Client: What is the target, and which sequences do we start from?

Consultant: The target is the delta subunit of ATP synthase from an Acidobacteriota bacterium, though the sequence may cover only one domain. In the whole enzyme, this subunit helps hold the catalytic head to the membrane part. The binder is a 64-residue minibinder with three helices. Structures and binding effects alike are computed here; none of them comes from a measurement.

Target sequence: MSRRVARPYAVALFEVTQREGVPALREIEGHLAAVSELFRHAPELLRVFEVPSVAPAAKRELVNTIAGTLSLRPEAQRMLIALEHHIRMRYLDEVVAFFRELVDRKEGIVRGRVEVPSRPDGEQVAALERALAVALGVRIELDVKVREELLAGFIVRVGSRVFDGSLLAQVRRFAASAAGE

Starting binder: MRRDDDRDERELRRRFERIARYYERRGLPRHARIVRLALELLIREGPDRHVFRALGLRAERRLA

A model of the two together, with the target as the first chain:
Amino acid sequence: MSRRVARPYAVALFEVTQREGVPALREIEGHLAAVSELFRHAPELLRVFEVPSVAPAAKRELVNTIAGTLSLRPEAQRMLIALEHHIRMRYLDEVVAFFRELVDRKEGIVRGRVEVPSRPDGEQVAALERALAVALGVRIELDVKVREELLAGFIVRVGSRVFDGSLLAQVRRFAASAAGE
Amino acid sequence: MRRDDDRDERELRRRFERIARYYERRGLPRHARIVRLALELLIREGPDRHVFRALGLRAERRLA
């Protein structure tokens, strides 16, 4: 249900801003994500927007305070104002997620997760991203999740696909095969 | 000036200051600033019982 409410906001934002190019879109995404992160760790602030007895002018001032303090782009601020006006601020997290997906598609990026027993350095992650990009024919960006209970290797999840450490040798082999086709 | 309003205001301040200090310890001073500015806005608007309940503040002396 939250997807059905949030998606129209993300699509509308994307439609009105996509002509500004990917760097601007990523900045807007980052600004909205920062607000979403603020609410995640201070749910009391999010709840203010749901309280009928708080005057609409006060809710608007809170949006403007957030936007000013975080130096939000006008497009991000207008999105918050729209969510405040429709009493839908609770869906901001999903709006950000959908907006990111739209920008990812415009940029040709597929996001994945790598689960490892201990935190890798940036070179290890980048090498894995490059190997997957060759194998899958798309640009890959991996989020790292440390899972100390893992006894061996690592697990990469990209969409519905799952790769373990031994499968990465096979992924490289697939990439060599595909290039021959 | 109602005593329940004074107690509720003190609880709101304590709650928001705890959150602000959490953000300061995390190295997020702008988040802490937003929390403190939001507190002052709520105080200025004169929060009532419904605001405190919605924010998850429980007045343990809520028997009013």
């Amino acid at each position: 249900m939250s997807r059905r409410v949030a998606r129209p906001y993300a699509v509308a934002l994307f439609e009105v801003t996509q002509r500004e190019g990917v760097p601007a879109l990523r900045e807007i995404e980052g600004h909205l994500a920062a607000v979403s992160e603020l609410f995640r760790h201070a749910p009391e602030l999010l709840r203010v927007f749901e309280v009928p007895s708080v005057a609409p002018a006060a809710k608007r001032e809170l949006v403007n305070t957030i936007a000013g303090t975080l130096s939000l782009r006008p497009e991000a601020q207008r999105m918050l104002i729209a969510l405040e006006h429709h009493i839908r601020m609770r869906y901001l997290d999903e709006v950000v997620a959908f907006f990111r997906e739209l920008v990812d598609r415009k940029e040709g990026i597929v996001r994945g997760r790598v689960e490892v027993p201990s935190r890798p350095d940036g070179e290890q992650v980048a090498a894995l991203e490059r190997a997957l990009a060759v194998a899958l024919g798309v640009r890959i960006e991996l989020d790292v999740k440390v899972r100390e209970e893992l006894l061996a290797g690592f697990i990469v999840r990209v969409g519905s696909r799952v790769f373990d450490g031994s499968l990465l040798a096979q992924v490289r082999r697939f990439a060599a095969s595909a290039a021959g086709e | 000036m109602r005593r329940d309003d004074d107690r509720d205001e003190r609880e709101l301040r304590r709650r928001f200051e705890r959150i602000a200090r959490y953000y300061e310890r995390r190295g997020l001073p702008r988040h802490a600033r937003i929390v403190r500015l939001a507190l002052e806005l709520l105080i200025r608007e004169g929060p009532d019982r419904h605001v405190f309940r919605a924010l998850g503040l429980r007045a343990e002396r809520r028997l009013a």

Client: Where on the target does the binder sit?

Consultant: On two target helices and the loop between them. The first helix offers Leu38, His41, Glu44, Leu45, Arg47 and Val48. The loop runs past Val51, Ser53, Val54 and Ala55, and the second helix offers Ala58, Glu61, Leu62, Thr65, Ile66, Thr69 and Leu70. So the surface is mostly greasy, with a few charges. In the starting model, binder helices 1 and 2 make most of the contacts. Arg15 and Arg44 of the binder form salt bridges with the target's Glu44 and Glu61, and binder Ile34 sits against Leu38, Ile66, Thr69 and Leu70.

Client: Trial 1 is R49N, near the start of binder helix 3. What does the arginine do there?

Consultant: Arg49 has no steady contact with the target. The mutation scores below the working design, which remains the starting one. Asn49 has no reliably predicted position, and the contacts don't explain the drop.

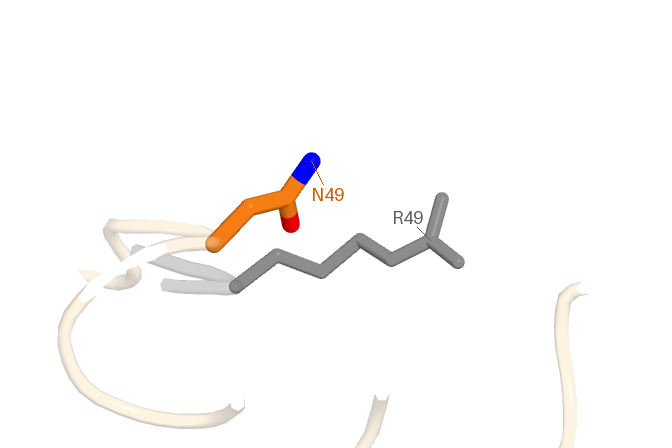
Close-up of R49N, with the old side chain in gray and the new one in orange; no target residue, which would be blue, is close enough to be drawn. These views use one predicted model apiece and draw its polar contacts as dashes; the description keeps to bonds found in a majority of the models.

Client: Trial 2 is L55Q, also on helix 3. What is at stake?

Consultant: Leu55 lies against the target's Glu44 and Arg47, and its backbone hydrogen-bonds to Arg47. With glutamine there, the design scores below the working one, so Leu55 stays. The model can't place Gln55 with confidence. A likely reason is that a polar side chain gives up the greasy contact leucine provides.

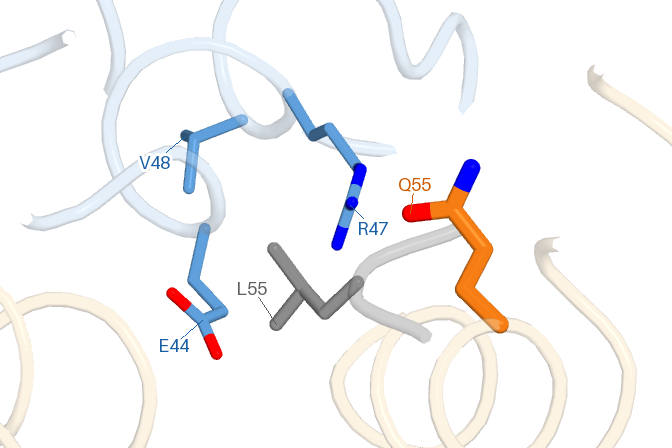
L55Q, with the variant laid onto the earlier design's pose and the target's Glu44, Arg47 and Val48 drawn.

Client: Trial 3 joins two mutations, L41I/R53N. What do those residues touch?

Consultant: Leu41, on helix 2, rests on the target's Ala58 and Glu61. Arg53, on helix 3, touches nothing steadily. The pair scores above the working design and is carried forward. Ile41 keeps both contacts and adds Leu62, which binder Ala38 now reaches too; Asn53 still has no steady contact. Isoleucine may simply fit this greasy patch a little better, but the two mutations came together, so neither can take the credit.

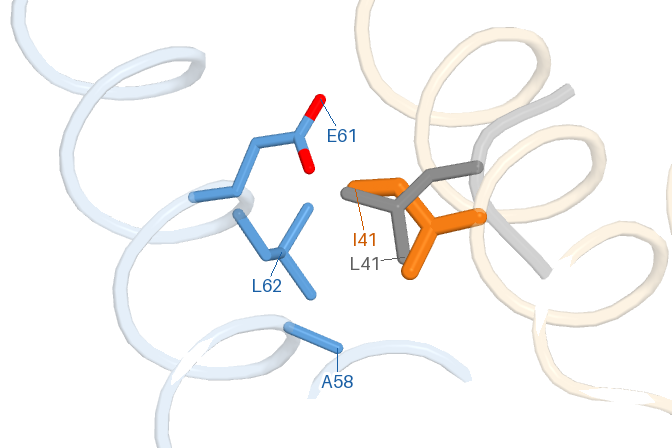
Close-up of L41I with the target's Ala58, Glu61 and Leu62.

Client: Trial 4 is L37V/D48E. Where are these two?

Consultant: Leu37 is on helix 2, against the target's Thr65. Asp48 is in the loop before helix 3 and hydrogen-bonds with the target's Ser53. The predictions put this pair level with the working design, so neither mutation is kept. Val37 still meets Thr65, while Glu48 leans on Ser53 without the hydrogen bond. Both swaps are conservative, which may be why so little changes overall.

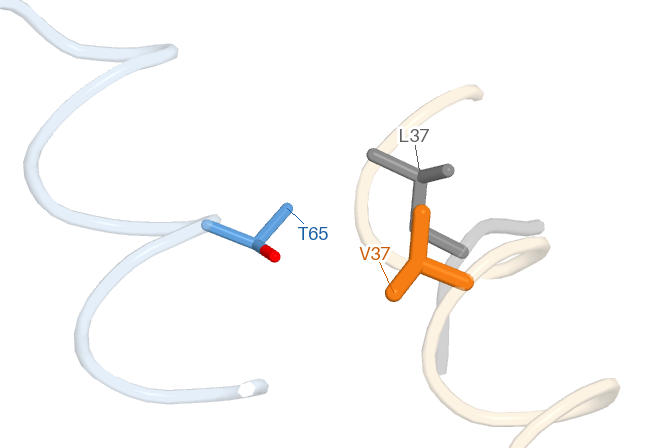
Close-up of L37V with the target's Thr65.

Client: Trial 5 is L42P. What is leucine doing at 42?

Consultant: Leu42, on helix 2, sits against the target's Val48. Proline here scores far below the working design, and Leu42 stays. The new residue has no dependable modelled position. Proline tends to break helices, so the helix itself probably suffers along with the contact.

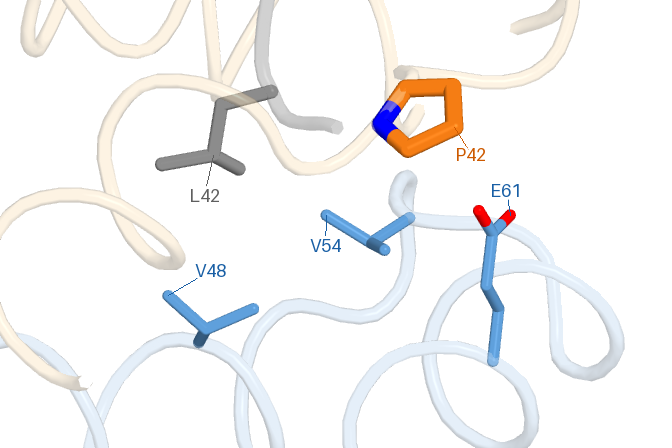
L42P, with the variant laid onto the earlier design's pose and the target's Val48, Val54 and Glu61 drawn.

Client: Trial 6 tries the same position with L42R. Does a long, charged side chain manage there?

Consultant: The contact in question is again Leu42 on Val48. Arginine also lands far below the working design and is dropped. Arg42 isn't confidently placed either. A positive charge is probably a poor match for a spot lined by a valine.

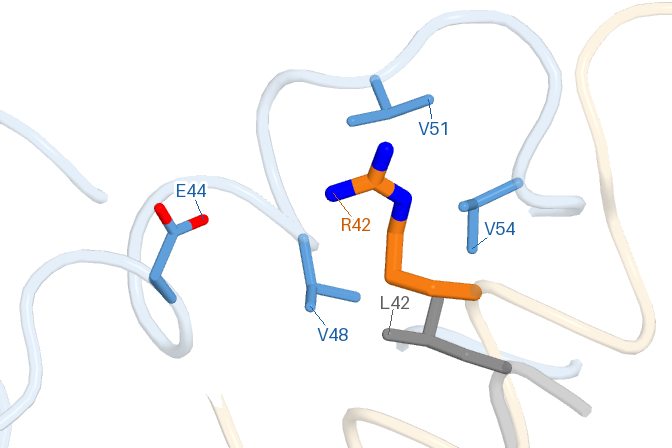
Close-up of L42R with the target's Glu44, Val48, Val51 and Val54.

Client: Trial 7 is V35E, on the same helix. What does the valine meet?

Consultant: Val35 touches the target's Leu45. Glutamate in its place scores far below the working design, so the valine is kept. The model offers no trustworthy position for Glu35. The likely trouble is a negative charge where a small greasy side chain had met a leucine.

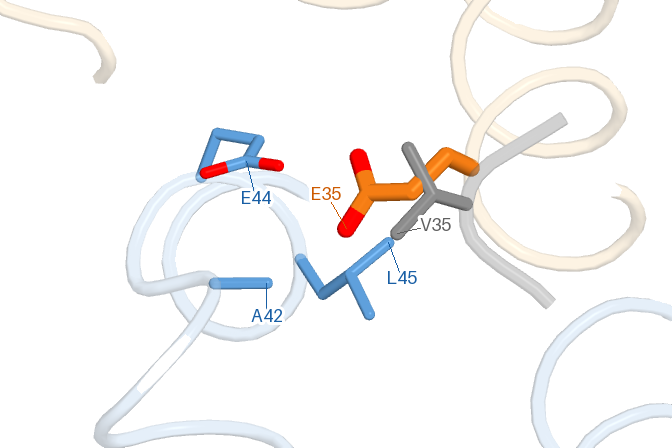
Close-up of V35E with the target's Ala42, Glu44 and Leu45.

Client: Trial 8 pairs H31V with D48Y. What did the old residues do?

Consultant: His31, on helix 2, lies against the target's Leu38, and Asp48 hydrogen-bonds with Ser53. Together the mutations score below the working design, and both are set aside. Val31 still meets Leu38, but Tyr48 makes no steady contact, so the hydrogen bond to Ser53 is gone. That loss may matter, though the trial can't separate the two changes.

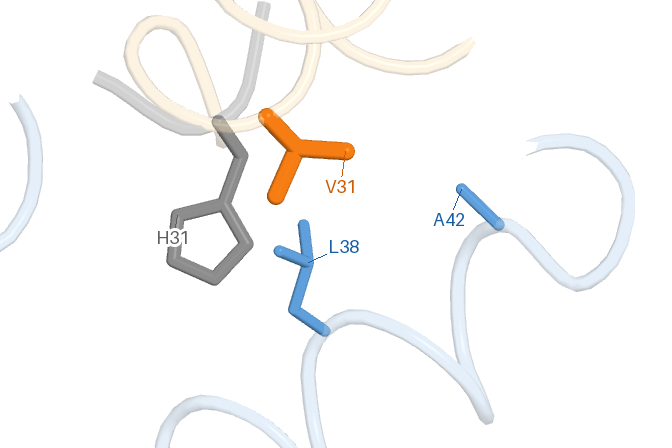
Close-up of H31V with the target's Leu38 and Ala42.

Client: Trial 9 changes position 31 alone: H31I. How does it compare?

Consultant: His31 starts from the same contact with Leu38. This time there is no real difference from the working design, and the histidine stays. Ile31 makes only marginal contact with Leu38 and Leu70. Position 31 seems to tolerate a greasy side chain without gaining from it.

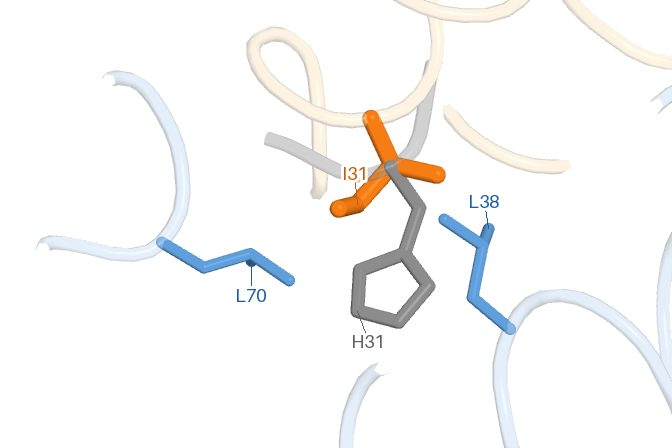
Close-up of H31I with the target's Leu38 and Leu70.

Client: Trial 10 returns to position 37 with L37T. What changes?

Consultant: Leu37 is the residue resting on the target's Thr65. Threonine scores above the working design and joins it. Thr37 touches Thr65 just as leucine did, so the contact list doesn't account for the gain. One possibility is that a smaller, more polar side chain suits a threonine neighbor better.

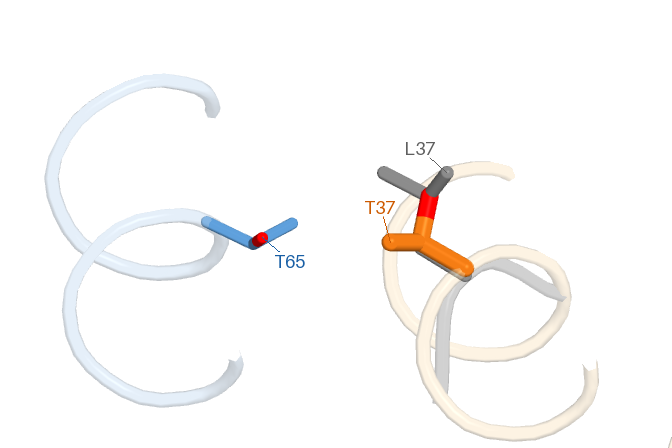
Close-up of L37T with the target's Thr65.

Client: Trial 11 is I41S/L42K, two neighbors on helix 2. What do they hold?

Consultant: Ile41 covers the target's Ala58, Glu61 and Leu62, while Leu42 covers Val48. The double mutation falls far below the working design, and neither part is kept. Neither new residue has a confident position. Two greasy side chains give way to a small polar one and a charged one, which probably weakens the predicted packing, but the trial doesn't show how the damage divides.

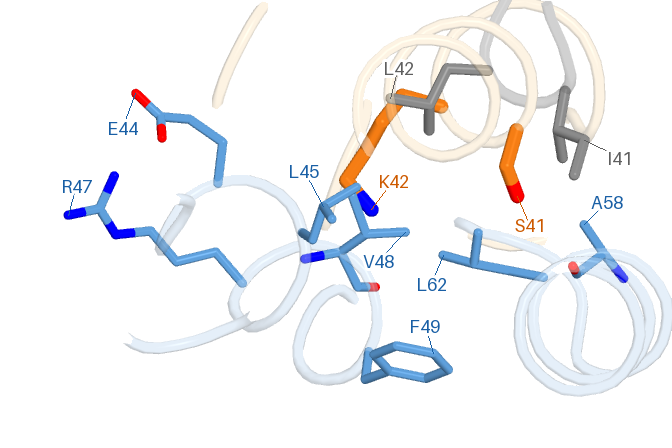
I41S/L42K, with the variant laid onto the earlier design's pose and the target's Glu44, Leu45, Arg47, Val48, Phe49, Ala58 and Leu62 drawn.

Client: Trial 12 is Y23F on helix 1. What does the tyrosine contribute?

Consultant: The ring of Tyr23 lies against the target's Leu38, His41 and Ala42, and its side chain hydrogen-bonds to the backbone of Ala42. Phenylalanine scores above the working design, so Phe23 is carried forward. The hydrogen bond goes, yet all three packing contacts remain. The ring seems to matter more here than the hydroxyl, which may cost something to bury.

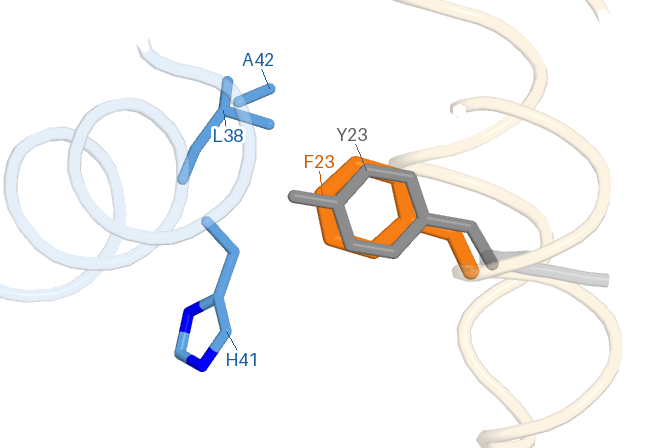
Close-up of Y23F with the target's Leu38, His41 and Ala42.

Client: Trial 13 goes back to position 55 with L55G. What does Leu55 touch now?

Consultant: In the current model it rests on the target's Glu44. Glycine scores far below the working design, and the leucine is retained. Gly55 has no steady contact with the target. It has no side chain to pack with, and it may also loosen the helix.

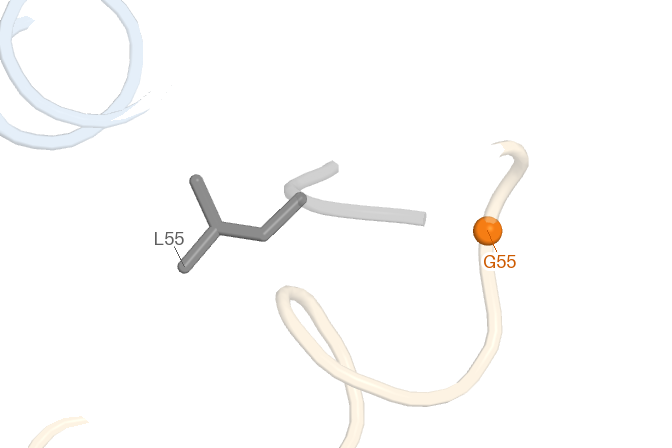
L55G, with the old binder laid onto the new pose; no target residue is close enough to be drawn.

Client: Trial 14 is F23W. Could a bigger ring cover more?

Consultant: Phe23 currently meets Leu38, His41 and Ala42. Tryptophan scores below the working design, so Phe23 stays. Trp23 keeps Leu38 and His41 but loses Ala42. The larger ring is probably harder to fit in this spot.

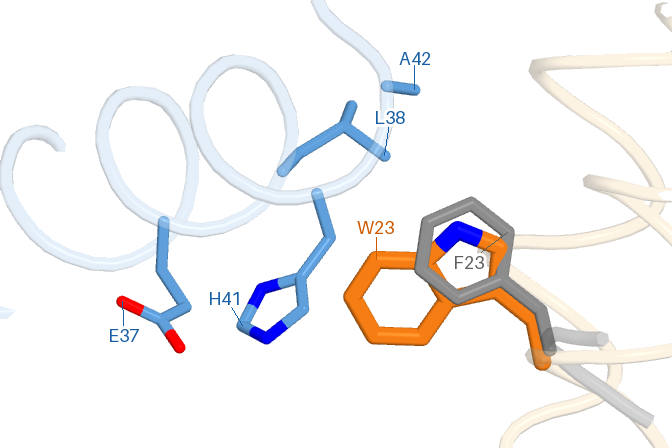
Close-up of F23W with the target's Glu37, Leu38, His41 and Ala42.

Client: Trial 15 is L42F, which keeps position 42 greasy. How does that go?

Consultant: Leu42 is still the residue on Val48. Even so, phenylalanine scores far below the working design and is rejected. Phe42 does touch Val48, but elsewhere binder Ile19 loses its contact with Glu44. A bulkier side chain may not fit here, though the contacts alone don't explain so large a fall.

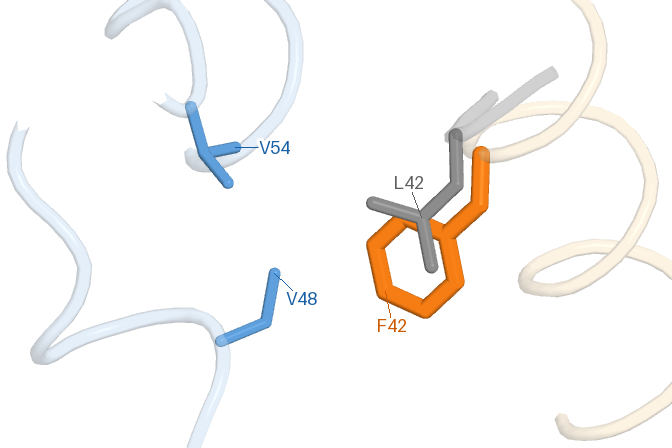
Close-up of L42F with the target's Val48 and Val54.

Client: Trial 16 is R30Q, at the start of helix 2. What is the arginine near?

Consultant: Arg30 lies along the target's Thr69 and Leu70. Glutamine comes out about even with the working design, so Arg30 stays. Gln30 keeps Thr69 and hydrogen-bonds to its backbone, but no longer meets Leu70. The gain and the loss may roughly cancel.

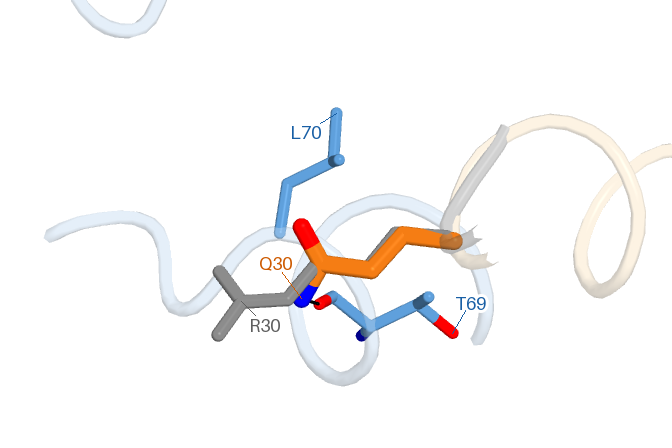
Close-up of R30Q with the target's Thr69 and Leu70.

Client: Trial 17 is F16N/V51W. What do those two do beforehand?

Consultant: Phe16, on helix 1, packs against the target's Glu44. The binder's Val51, on helix 3, makes only marginal contact with the target's Val51, Ser53 and Val54. The pair scores far below the working design, and both old residues remain. Neither new side chain is placed with confidence. Losing an aromatic ring at 16 and adding a bulky one at 51 could each do harm, and nothing here tells them apart.

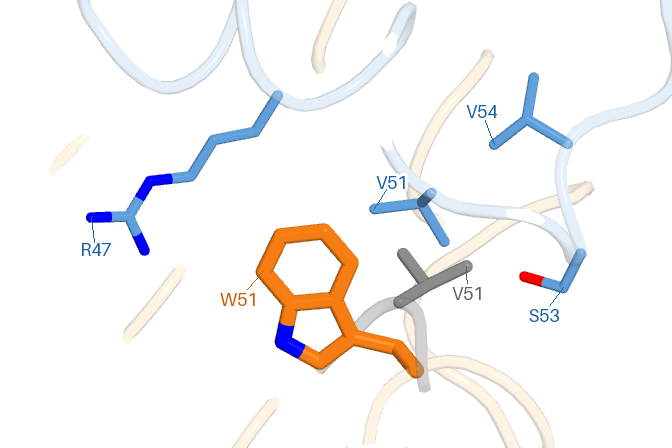
Close-up of V51W with the target's Arg47, Val51, Ser53 and Val54.

Client: Which design comes out on top?

Consultant: The one carrying L41I/R53N, L37T and Y23F. It scores far above the starting design, and its interface is predicted with confidence.

Best design: MRRDDDRDERELRRRFERIARYFERRGLPRHARIVRTALEILIREGPDRHVFNALGLRAERRLA

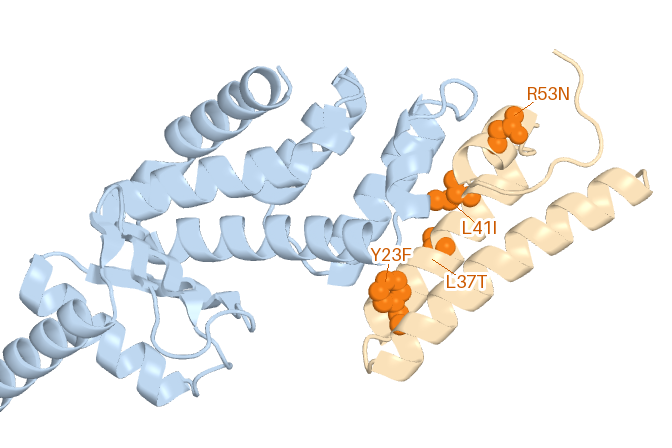
The whole complex, with the target in pale blue, the binder in pale orange and the side chains that differ from the start as orange spheres.

Client: What, then, does this target want from a binder?

Consultant: The predictions favor a greasy core on helix 2 that fits closely. Position 42, facing Val48, should stay leucine: proline, arginine and phenylalanine each fall far short alone, as does lysine alongside I41S. Position 35, facing Leu45, wants a small greasy side chain and no negative charge. At 41, isoleucine sits well over Ala58, Glu61 and Leu62, though its benefit was never separated from R53N.

Client: And around that core?

Consultant: Position 23 favors a phenylalanine-sized ring against Leu38, His41 and Ala42; tyrosine and tryptophan both score lower. Position 55 needs leucine's greasy bulk near Glu44, since glutamine and glycine both lose ground. Threonine looks best at 37, beside Thr65. Positions 30 and 31 are more forgiving: glutamine at 30 and isoleucine at 31 change little.

Client: What should a designer protect or treat with caution?

Consultant: Keep Arg15 and Arg44, whose salt bridges with Glu44 and Glu61 persist in the final model, and Ile34, which spans Leu38, Ile66, Thr69 and Leu70; none of the three was varied. Asp48 is worth keeping for its hydrogen bond with Ser53, although its replacements were only tried alongside other mutations. The same doubt covers Phe16 and the binder's Val51. Arg49 is best left alone too, even though its contacts don't show why. Above all, avoid charge, excess bulk or a helix breaker where helix 2 meets Val48.